# Designing an antibody against a biotin/lipoyl-binding protein

The target is a biotin/lipoyl-binding protein from Desulfuromonas acetexigens, and the sequence used here may be just one domain of it.

Target sequence: MTGATLFRQVGAPMPGKIFKLLVNVGDEVKAGETLLSTEAMKMETNVKAKEDGVVKEVLFKEGDQVQQGDLLVLLG

The site combines a stretch near the N terminus with strands and loops near the C terminus, mixing hydrophobic, polar and charged side chains. The binder is an antibody Fv, made of the variable domains of a heavy chain (HC) and a light chain (LC).

Starting design: VH: QVQLVQSGAEVKKPGSSVKVSCKASGYTSTPYNIHWVRQAPGQGLEWMGVINISDGSTDYNQRFKGRVTITADESTSTAYMELSSLRSEDTAVYYCARELEFLKVLAYWGQGTLVTVSS VL: DIVMTQTPLSLSVTPGQPASISCRSSRSALDSDGLNNLHWYLQKPGQSPQLLIYKASNPLIGVPDRFSGSGSGTDFTLKISRVEAEDVGVYYCSQFYDSQTTFGQGTKLEIK

A model of the two together, with the target as the first chain:
């Protein structure tokens, strides 16, 4: 695919709870930067930006349960 | 997932009112908007109105003017839709839906609340 | 008032074959930011509507690759490259304008 998508959708990689939320709407982020972490079975998993962008939406707060594929952050 | 949980089904008599609740969780952006959409049996989707949970501002489909009141309680992240002077044609499933404000789209929907209006 | 017109209103498709649904708006969905506030939803039997495509052509995360959207202004198309049994339901287009949403009449997709 050669076209840039209008917005980047950051999804939950697996079921778990939002453990740390490290960004707010309006923050600039770089590729590789951790946006949040999730916890399942006492194991923390970092969720990272795949590309540079600005945080446009944050859909969950710390402690919220998420399922694999849930939209967590929208980057623009 | 973003979760919108609505109050349970209701059976109402003509001329009465119904108030349906919609509790949102997982949303952290402000301001945010909750929409109400209904669907009569076998019919399509009909937009009723919207409320901004944070400031209480509303907008309504003119077809319902005077009969629909949408309110919210920000402290509980709950929106309410009240439809008055019920008629049999108001029998429908009533949905709430969460707008993703930046995308201007109704991205997440509640499970729906069946309201049956019969004598 | 905005009128959203879908064609066809009903569609019967053999599994594995493509499907195409048209949505026409009485008002251009193109916004000042150069994007179209035209969206597609699927309502599977007995379920709430679910968002498939936002801003005309952008699949929501988790939507299968066989779904695509195209068009701009007043004419839009949803395509399913290979219909599967789970795609059965009613498809709606919608336009967002001035805080309000207008839906098309719906297109019922069935497997034959």
């Amino acid at each position: 695919m050669t076209g840039a998508t209008l917005f980047r959708q950051v999804g939950a990689p697996m079921p778990g709870k939002i453990f740390k939320l490290l960004v707010n709407v309006g923050d600039e982020v770089k590729a590789g930067e951790t946006l949040l972490s999730t916890e399942a079975m006492k194991m923390e998993t970092n969720v990272k930006a795949k590309e540079d962008g600005v945080v446009k939406e944050v859909l969950f707060k710390e402690g919220d349960q998420v399922q694999q594929g849930d939209l967590l952050v929208l980057l623009g | 997932q973003v979760q919108l949980v609505q109050s349970g089904a209701e059976v109402k008599k003509p001329g009465s009112s119904v108030k349906v609740s919609c509790k949102a969780s997982g949303y952290t952006s402000t301001p945010y908007n909750i929409h109400w959409v209904r669907q009569a049996p076998g019919q399509g989707l009909e937009w009723m109105g919207v409320i901004n949970i944070s400031d209480g501002s509303t907008d309504y489909n003119q077809r319902f003017k005077g009969r629909v009141t949408i309110t919210a309680d920000e402290s509980t992240s709950t929106a309410y839709m009240e439809l008055s002077s019920l008629r049999s044609e108001d029998t429908a499933v009533y949905y709430c839906a969460r707008e993703l404000e930046f995308l201007k789209v109704l991205a997440y929907w509640g499970q729906g609340t069946l309201v049956t209006v019969s004598s | 008032d905005i009128v959203m017109t879908q064609t066809p209103l009903s569609l019967s498709v053999t599994p594995g074959q493509p499907a195409s649904i048209s949505c026409r708006s009485s008002r251009s969905a193109l916004d000042s930011d150069g994007l179209n506030n035209l969206h597609w939803y699927l309502q599977k039997p007995g379920q709430s509507p679910q968002l498939l495509i936002y801003k005309a052509s952008n699949p929501l995360i988790g939507v299968p690759d066989r779904f695509s959207g195209s068009g701009s202004g007043t004419d839009f198309t949803l395509k399913i490259s290979r219909v599967e049994a789970e795609d059965v339901g009613v498809y709606y287009c919608s336009q967002f304008y001035d805080s309000q949403t207008t839906f098309g009449q719906g297109t019922k997709l069935e497997i034959k």

Numbering is sequential along each chain, and residues without an HC or LC label in the contact descriptions belong to the target. Nothing here was measured: all structures and binding effects are computed. Each variant is compared with the template, the best design so far. The first template is the starting design, which the model cannot place on the target with confidence.

1. The mutation is Y to F at position 27 of the HC, in CDR-H1, where the unsettled starting pose gives no contacts to go on. Predicted affinity is about the same, and the template stays. HC F27 only grazes L59 and K61, so removing the hydroxyl seems to offer little.

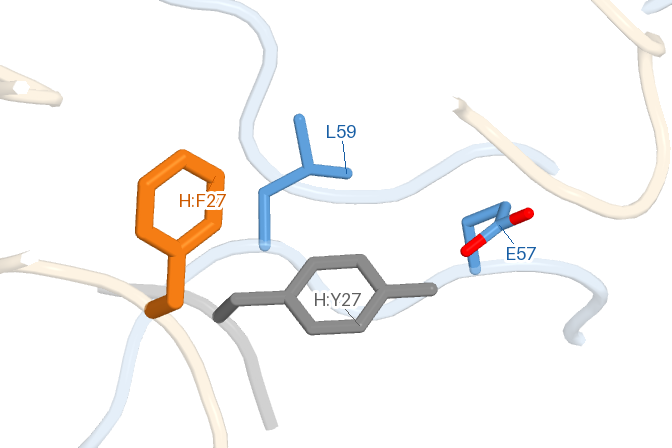
HC Y to F at position 27 near E57 and L59, with the old side chain gray, the new one orange and target residues blue. These views use one predicted model apiece and draw its polar contacts as dashes; the text counts only contacts that most of the models share.

2. In CDR-H3, the HC changes from F to P at position 102, another residue with no reliable contacts yet. The modelled interaction gets stronger, and this variant becomes the template. HC P102 rests against K56 and L74. Proline restricts the backbone and offers a compact nonpolar ring, which may hold the loop in a shape that fits this surface.

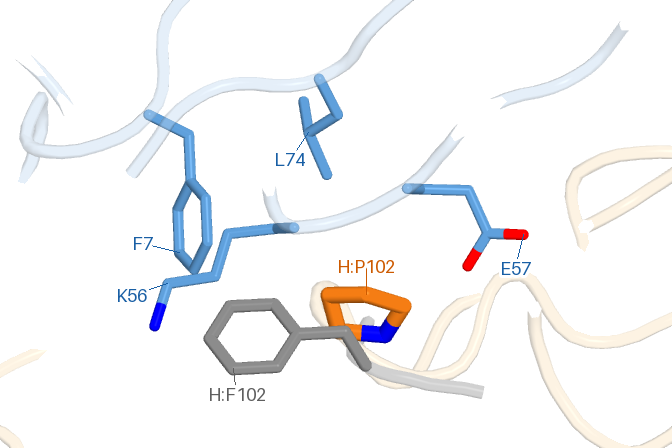
HC F to P at position 102, with target F7, K56, E57 and L74.

3. This variant combines HC S to F at position 29, HC P to Y at position 102 and LC L to N at position 35. HC S29 hydrogen bonds with E57 and the V58 backbone, HC P102 lies against K56 and L74, and LC L35 against A4 and F7. Predicted affinity decreases sharply. No dependable pose remains, and with three contact points altered, the loss cannot be assigned to one.

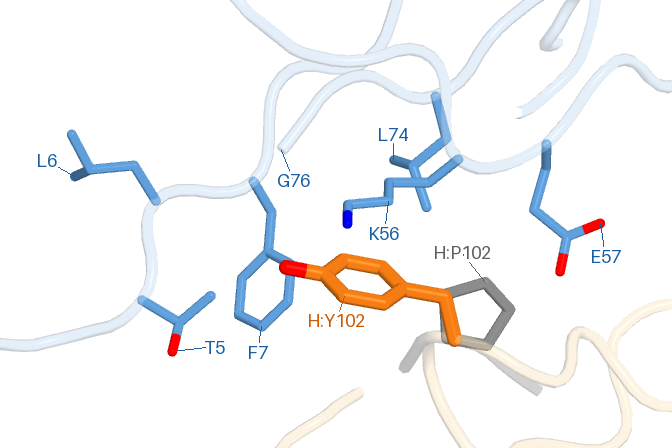
HC P to Y at position 102, with nearby target residues including F7, K56, E57 and L74.

4. CDR-L2 of the LC takes K to F at position 55, N to T at position 58 and L to T at position 60. The old residues just brush F7, T5 and Q9, respectively. The variant scores far below the template. Its placement becomes uncertain, suggesting that this loop matters more than those light contacts imply.

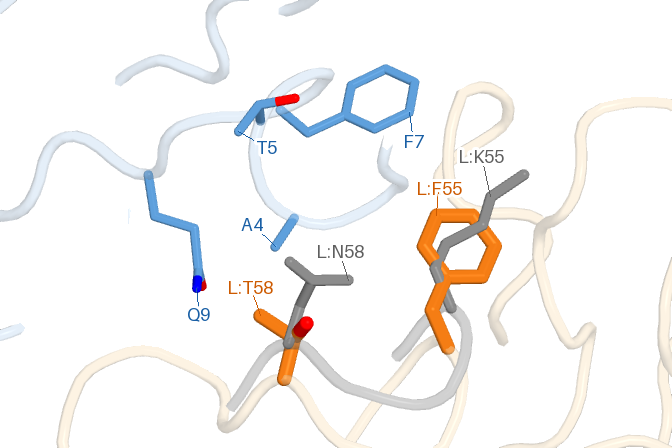
LC N to T at position 58 and K to F at position 55, with target A4, T5, F7 and Q9.

5. HC L103 nestles against F7 and L74, and the mutation is L to I at position 103. The swap is expected to hurt binding. Isoleucine keeps both partners, so the contacts alone do not explain it. Branching closer to the backbone may fit this hydrophobic patch less comfortably.

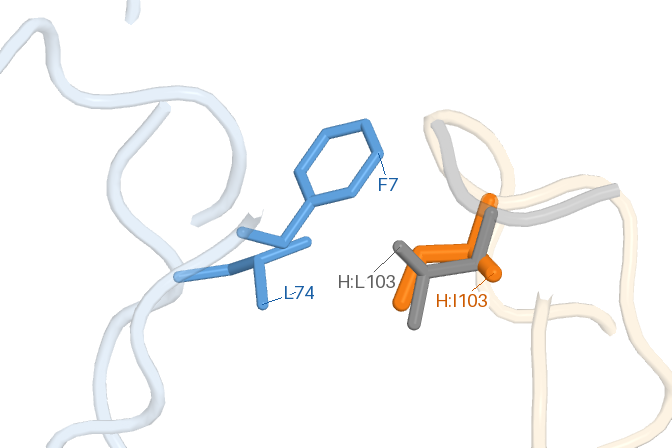
HC L to I at position 103, beside target F7 and L74.

6. The LC changes from I to V at position 61, in CDR-L2. The isoleucine hydrogen bonds to Q9 through its backbone and leans on L71. The modelled interaction gets much weaker, and the pose is no longer well defined. Valine is just one carbon smaller, but that reach toward L71 may be what keeps the backbone aligned with Q9.

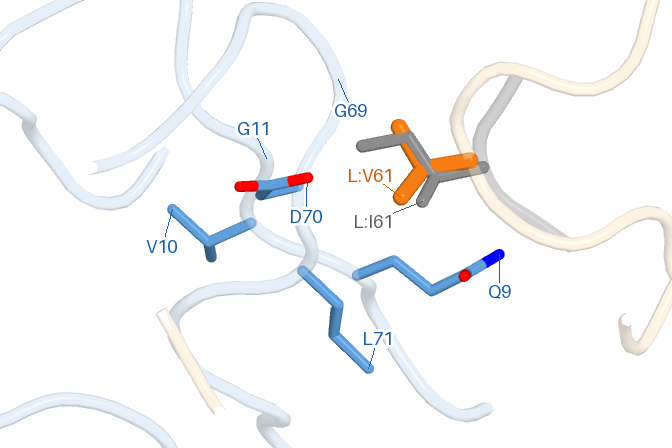
LC I to V at position 61, with target residues including Q9 and L71.

7. Here HC T to S at position 28 joins LC L to N at position 35 and LC N to Y at position 58. In the template, HC T28 hydrogen bonds to E57, LC L35 meets A4 and F7, and LC N58 skims T5. Together they are expected to hurt binding badly. The model finds no convincing arrangement, leaving the individual effects unresolved.

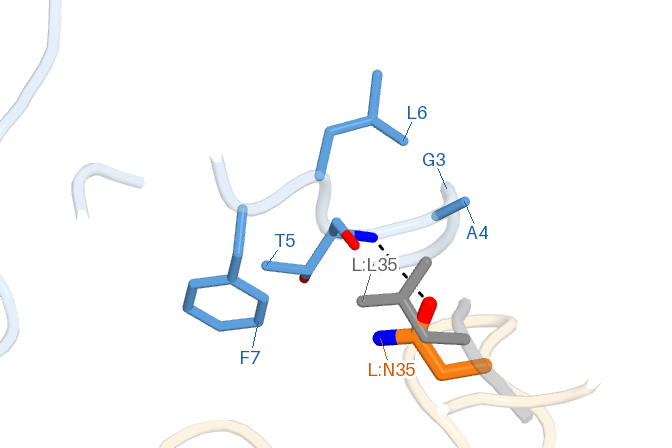
LC L to N at position 35, beside target G3 through F7.

8. LC N58, with its faint contact to T5, is changed on its own: N to V at position 58. Predicted affinity decreases. The valine only grazes Q9, and a new contact between HC Q1 and F60 does not make up the difference. A short, branched side chain seems to find little to hold here.

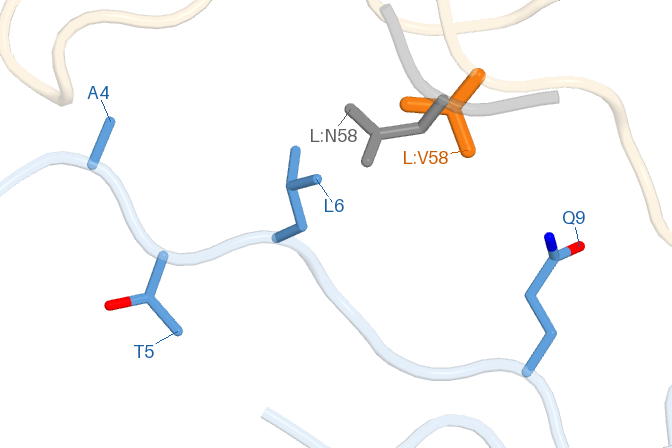
LC N to V at position 58, with target A4, T5, L6 and Q9.

9. The mutation is Y to R at position 54 of the LC, a framework residue that both lies against Q9 and hydrogen bonds to it. This variant scores far below the template and has no trustworthy pose. Arginine can also donate hydrogen bonds, but a flexible, charged chain probably makes a poor substitute for the aromatic ring.

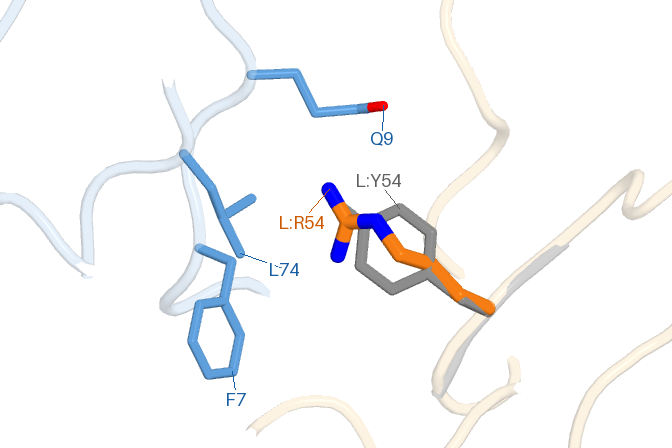
An overlay of LC Y to R at position 54, with target F7, Q9 and L74.

10. In the HC, T to W at position 28 replaces a threonine that hydrogen bonds to E57. The modelled interaction gets weaker. The tryptophan settles against K61 instead, and that packing apparently does not repay the lost polar contact.

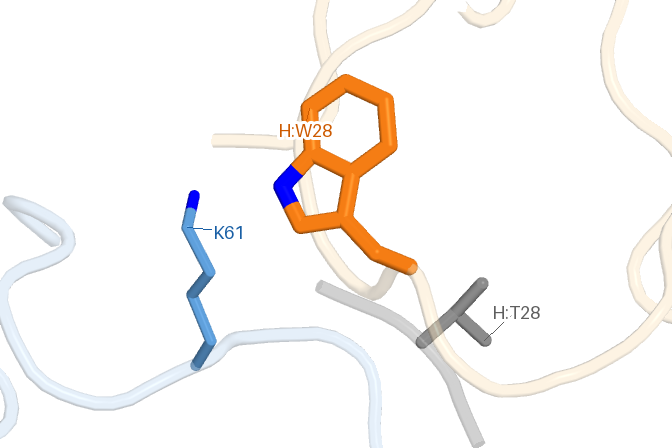
An overlay of HC T to W at position 28, with target K61.

11. HC S to F at position 29 is now tested alone. The serine touches V58 and uses both its backbone and its hydroxyl to hydrogen bond with E57 and the V58 backbone. Predicted affinity drops steeply, and the model loses the pose. Phenylalanine lacks the hydroxyl and likely crowds this close approach to the strand. This mutation alone could account for variant 3.

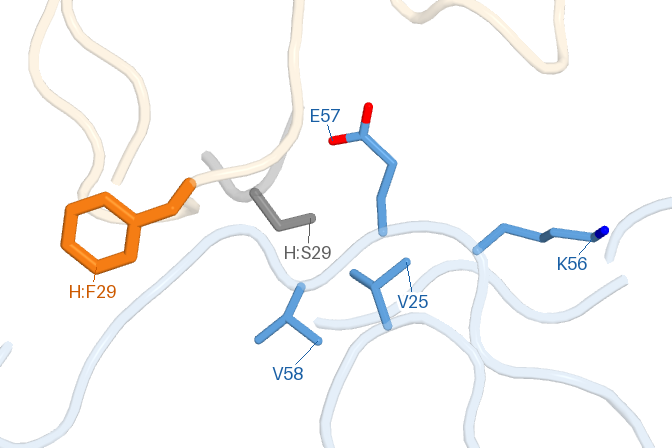
HC S to F at position 29, with target V25, K56, E57 and V58.

12. LC K55 lightly touches F7, and the mutation is K to Y at position 55. It is expected to hurt binding severely. No reliable complex emerges, as with the phenylalanine placed here in variant 4. A rigid ring may not fit where lysine can bend, though such a faint contact does not explain so large a loss.

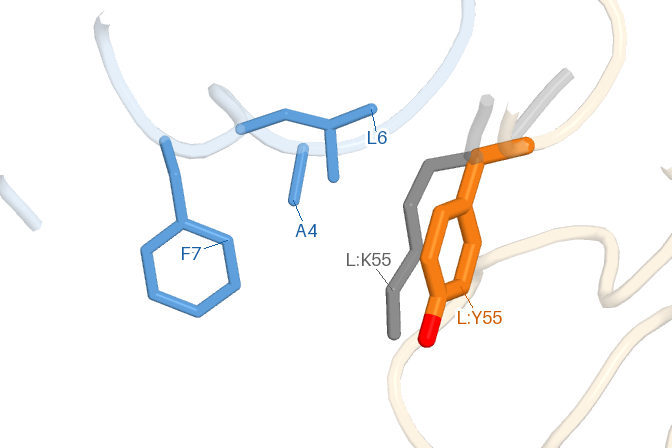
LC K to Y at position 55, with target A4, L6 and F7.

13. The LC takes N to T at position 58 by itself, again replacing the asparagine that skims T5. The variant scores below the template. Threonine only brushes Q9, although HC P102 gains a contact with F7. Since valine behaves similarly, the short, branched shape looks a likelier problem than polarity.

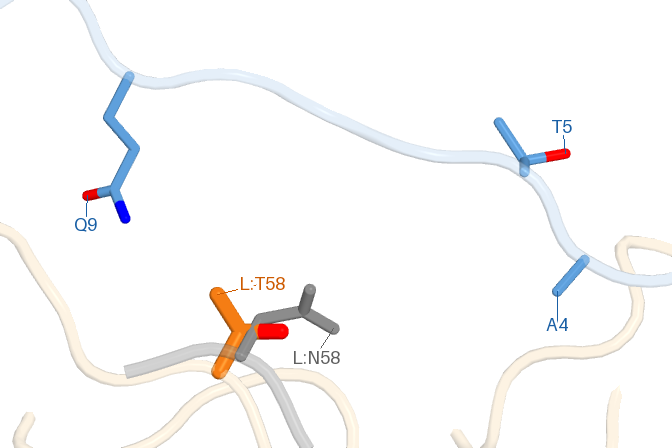
LC N to T at position 58, with target A4, T5 and Q9.

14. This variant brings together HC T to S at position 30, LC L to N at position 35 and LC Y to F at position 54. HC T30 packs and hydrogen bonds with E57, LC Y54 does both with Q9, and LC L35 rests on A4 and F7. Predicted affinity increases, and all three mutations enter the template. HC S30 keeps one hydrogen bond to E57, while LC F54 keeps the packing on Q9. LC N35 hydrogen bonds to the T5 backbone, and LC D33 adds a backbone-to-backbone bond there. That pairing may drive the gain, but no mutation is isolated. LC N35 is at least tolerated here, despite appearing in variants 3 and 7.

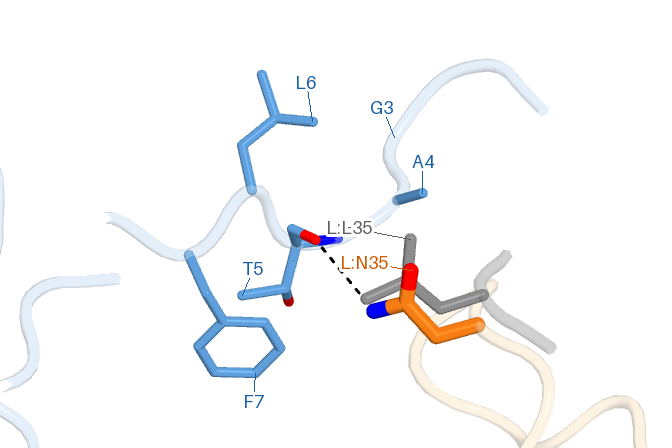
LC L to N at position 35, alongside target G3, A4, T5, L6 and F7.

15. HC Y to F at position 27 returns in the new template, where the tyrosine lies against F60 and K61. The modelled interaction gets weaker. HC F27 merely grazes L59, though LC N35 picks up A4. The mutation was neutral in variant 1, perhaps because tyrosine had no settled contacts to lose then.

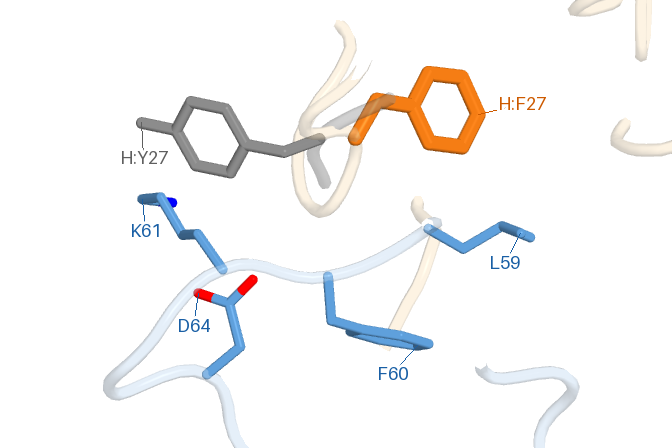
HC Y to F at position 27, with target L59, F60, K61 and D64.

16. The mutation is N to Y at position 58 of the LC, where the asparagine now has no consistent target contact. Predicted affinity increases greatly, making this the template. LC Y58 packs against L6 and F7 and hydrogen bonds to the F7 backbone. Its long aromatic side chain seems to reach a surface that valine and threonine cannot. Its failure in variant 7 presumably reflects the accompanying mutations or the older template.

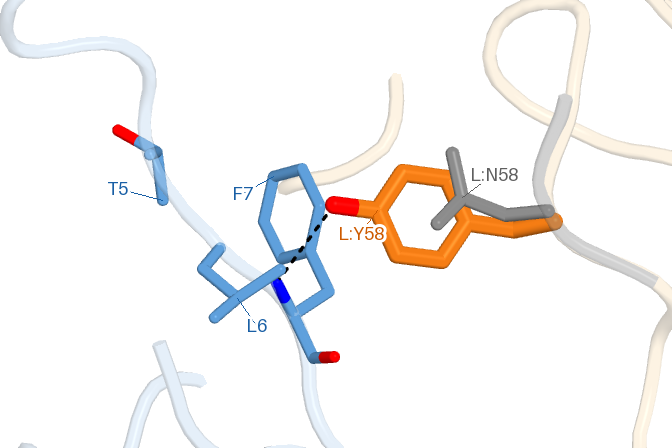
LC N to Y at position 58, with target T5, L6 and F7.

17. HC G to W at position 26 and HC Y to F at position 27 are combined with LC N to R at position 35. HC G26 brushes D64, HC Y27 now only skims V58 and L59, and LC N35 hydrogen bonds to the T5 backbone. The variant scores far below the template, which is kept. Its pose is unresolved. Bulk in place of glycine or loss of the T5 bond could be responsible, but the effects cannot be separated.

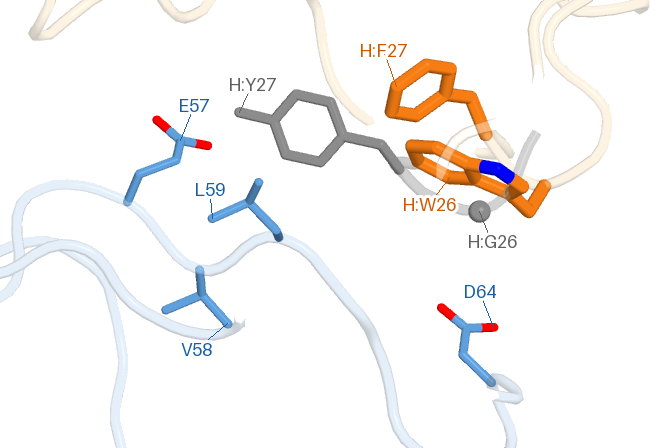
An overlay of HC Y to F at position 27 and G to W at position 26, with target E57, V58, L59 and D64.

The best design overall is variant 16, with a confidently modelled interface and far higher predicted affinity than the start. It carries HC S30 and P102, and LC N35, F54 and Y58.

Final design: VH: QVQLVQSGAEVKKPGSSVKVSCKASGYTSSPYNIHWVRQAPGQGLEWMGVINISDGSTDYNQRFKGRVTITADESTSTAYMELSSLRSEDTAVYYCARELEPLKVLAYWGQGTLVTVSS VL: DIVMTQTPLSLSVTPGQPASISCRSSRSALDSDGNNNLHWYLQKPGQSPQLLIFKASYPLIGVPDRFSGSGSGTDFTLKISRVEAEDVGVYYCSQFYDSQTTFGQGTKLEIK

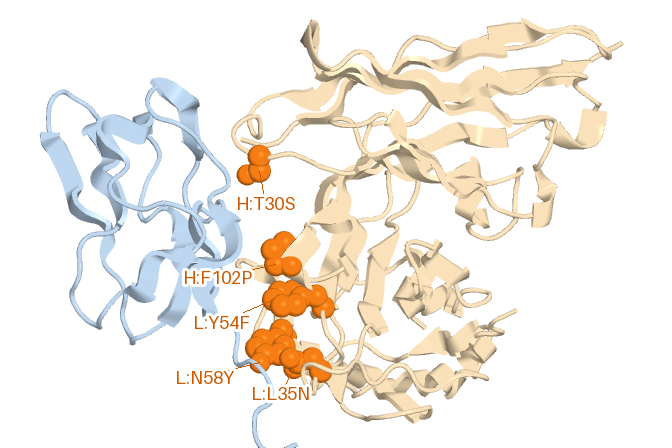
The final complex, with the target pale blue, the binder pale orange and side chains that differ from the start as orange spheres.

The predictions favor a binder that covers the hydrophobic surface around L6, F7 and L74 while hydrogen bonding to the nearby backbone. On the LC, that means tyrosine at 58 for L6 and F7, lysine at 55 against F7, an aromatic ring at 54 against Q9, and isoleucine at 61 for L71. LC D33 and N35 bond to the T5 backbone, while the backbones of LC P59 and I61 bond to Q9.

On the HC, they favor compact proline at 102 against K56, E57 and L74, and leucine at 103 against F7 and L74. HC L100 and Y108 add packing on E57 and L59, and HC Q1 pairs backbones with Q65. HC E101 sits near the like-charged E57, a possible liability that no variant tests. Small hydroxyl-bearing residues are preferred at HC 28 and 29, although their earlier hydrogen bonds are not among the final contacts.

The modelled results argue against large aromatics at HC 28, HC 29 and LC 55, arginine at LC 54, and short, branched residues at LC 58. Even conservative swaps at HC 27, HC 103 and LC 61 can lower predicted affinity.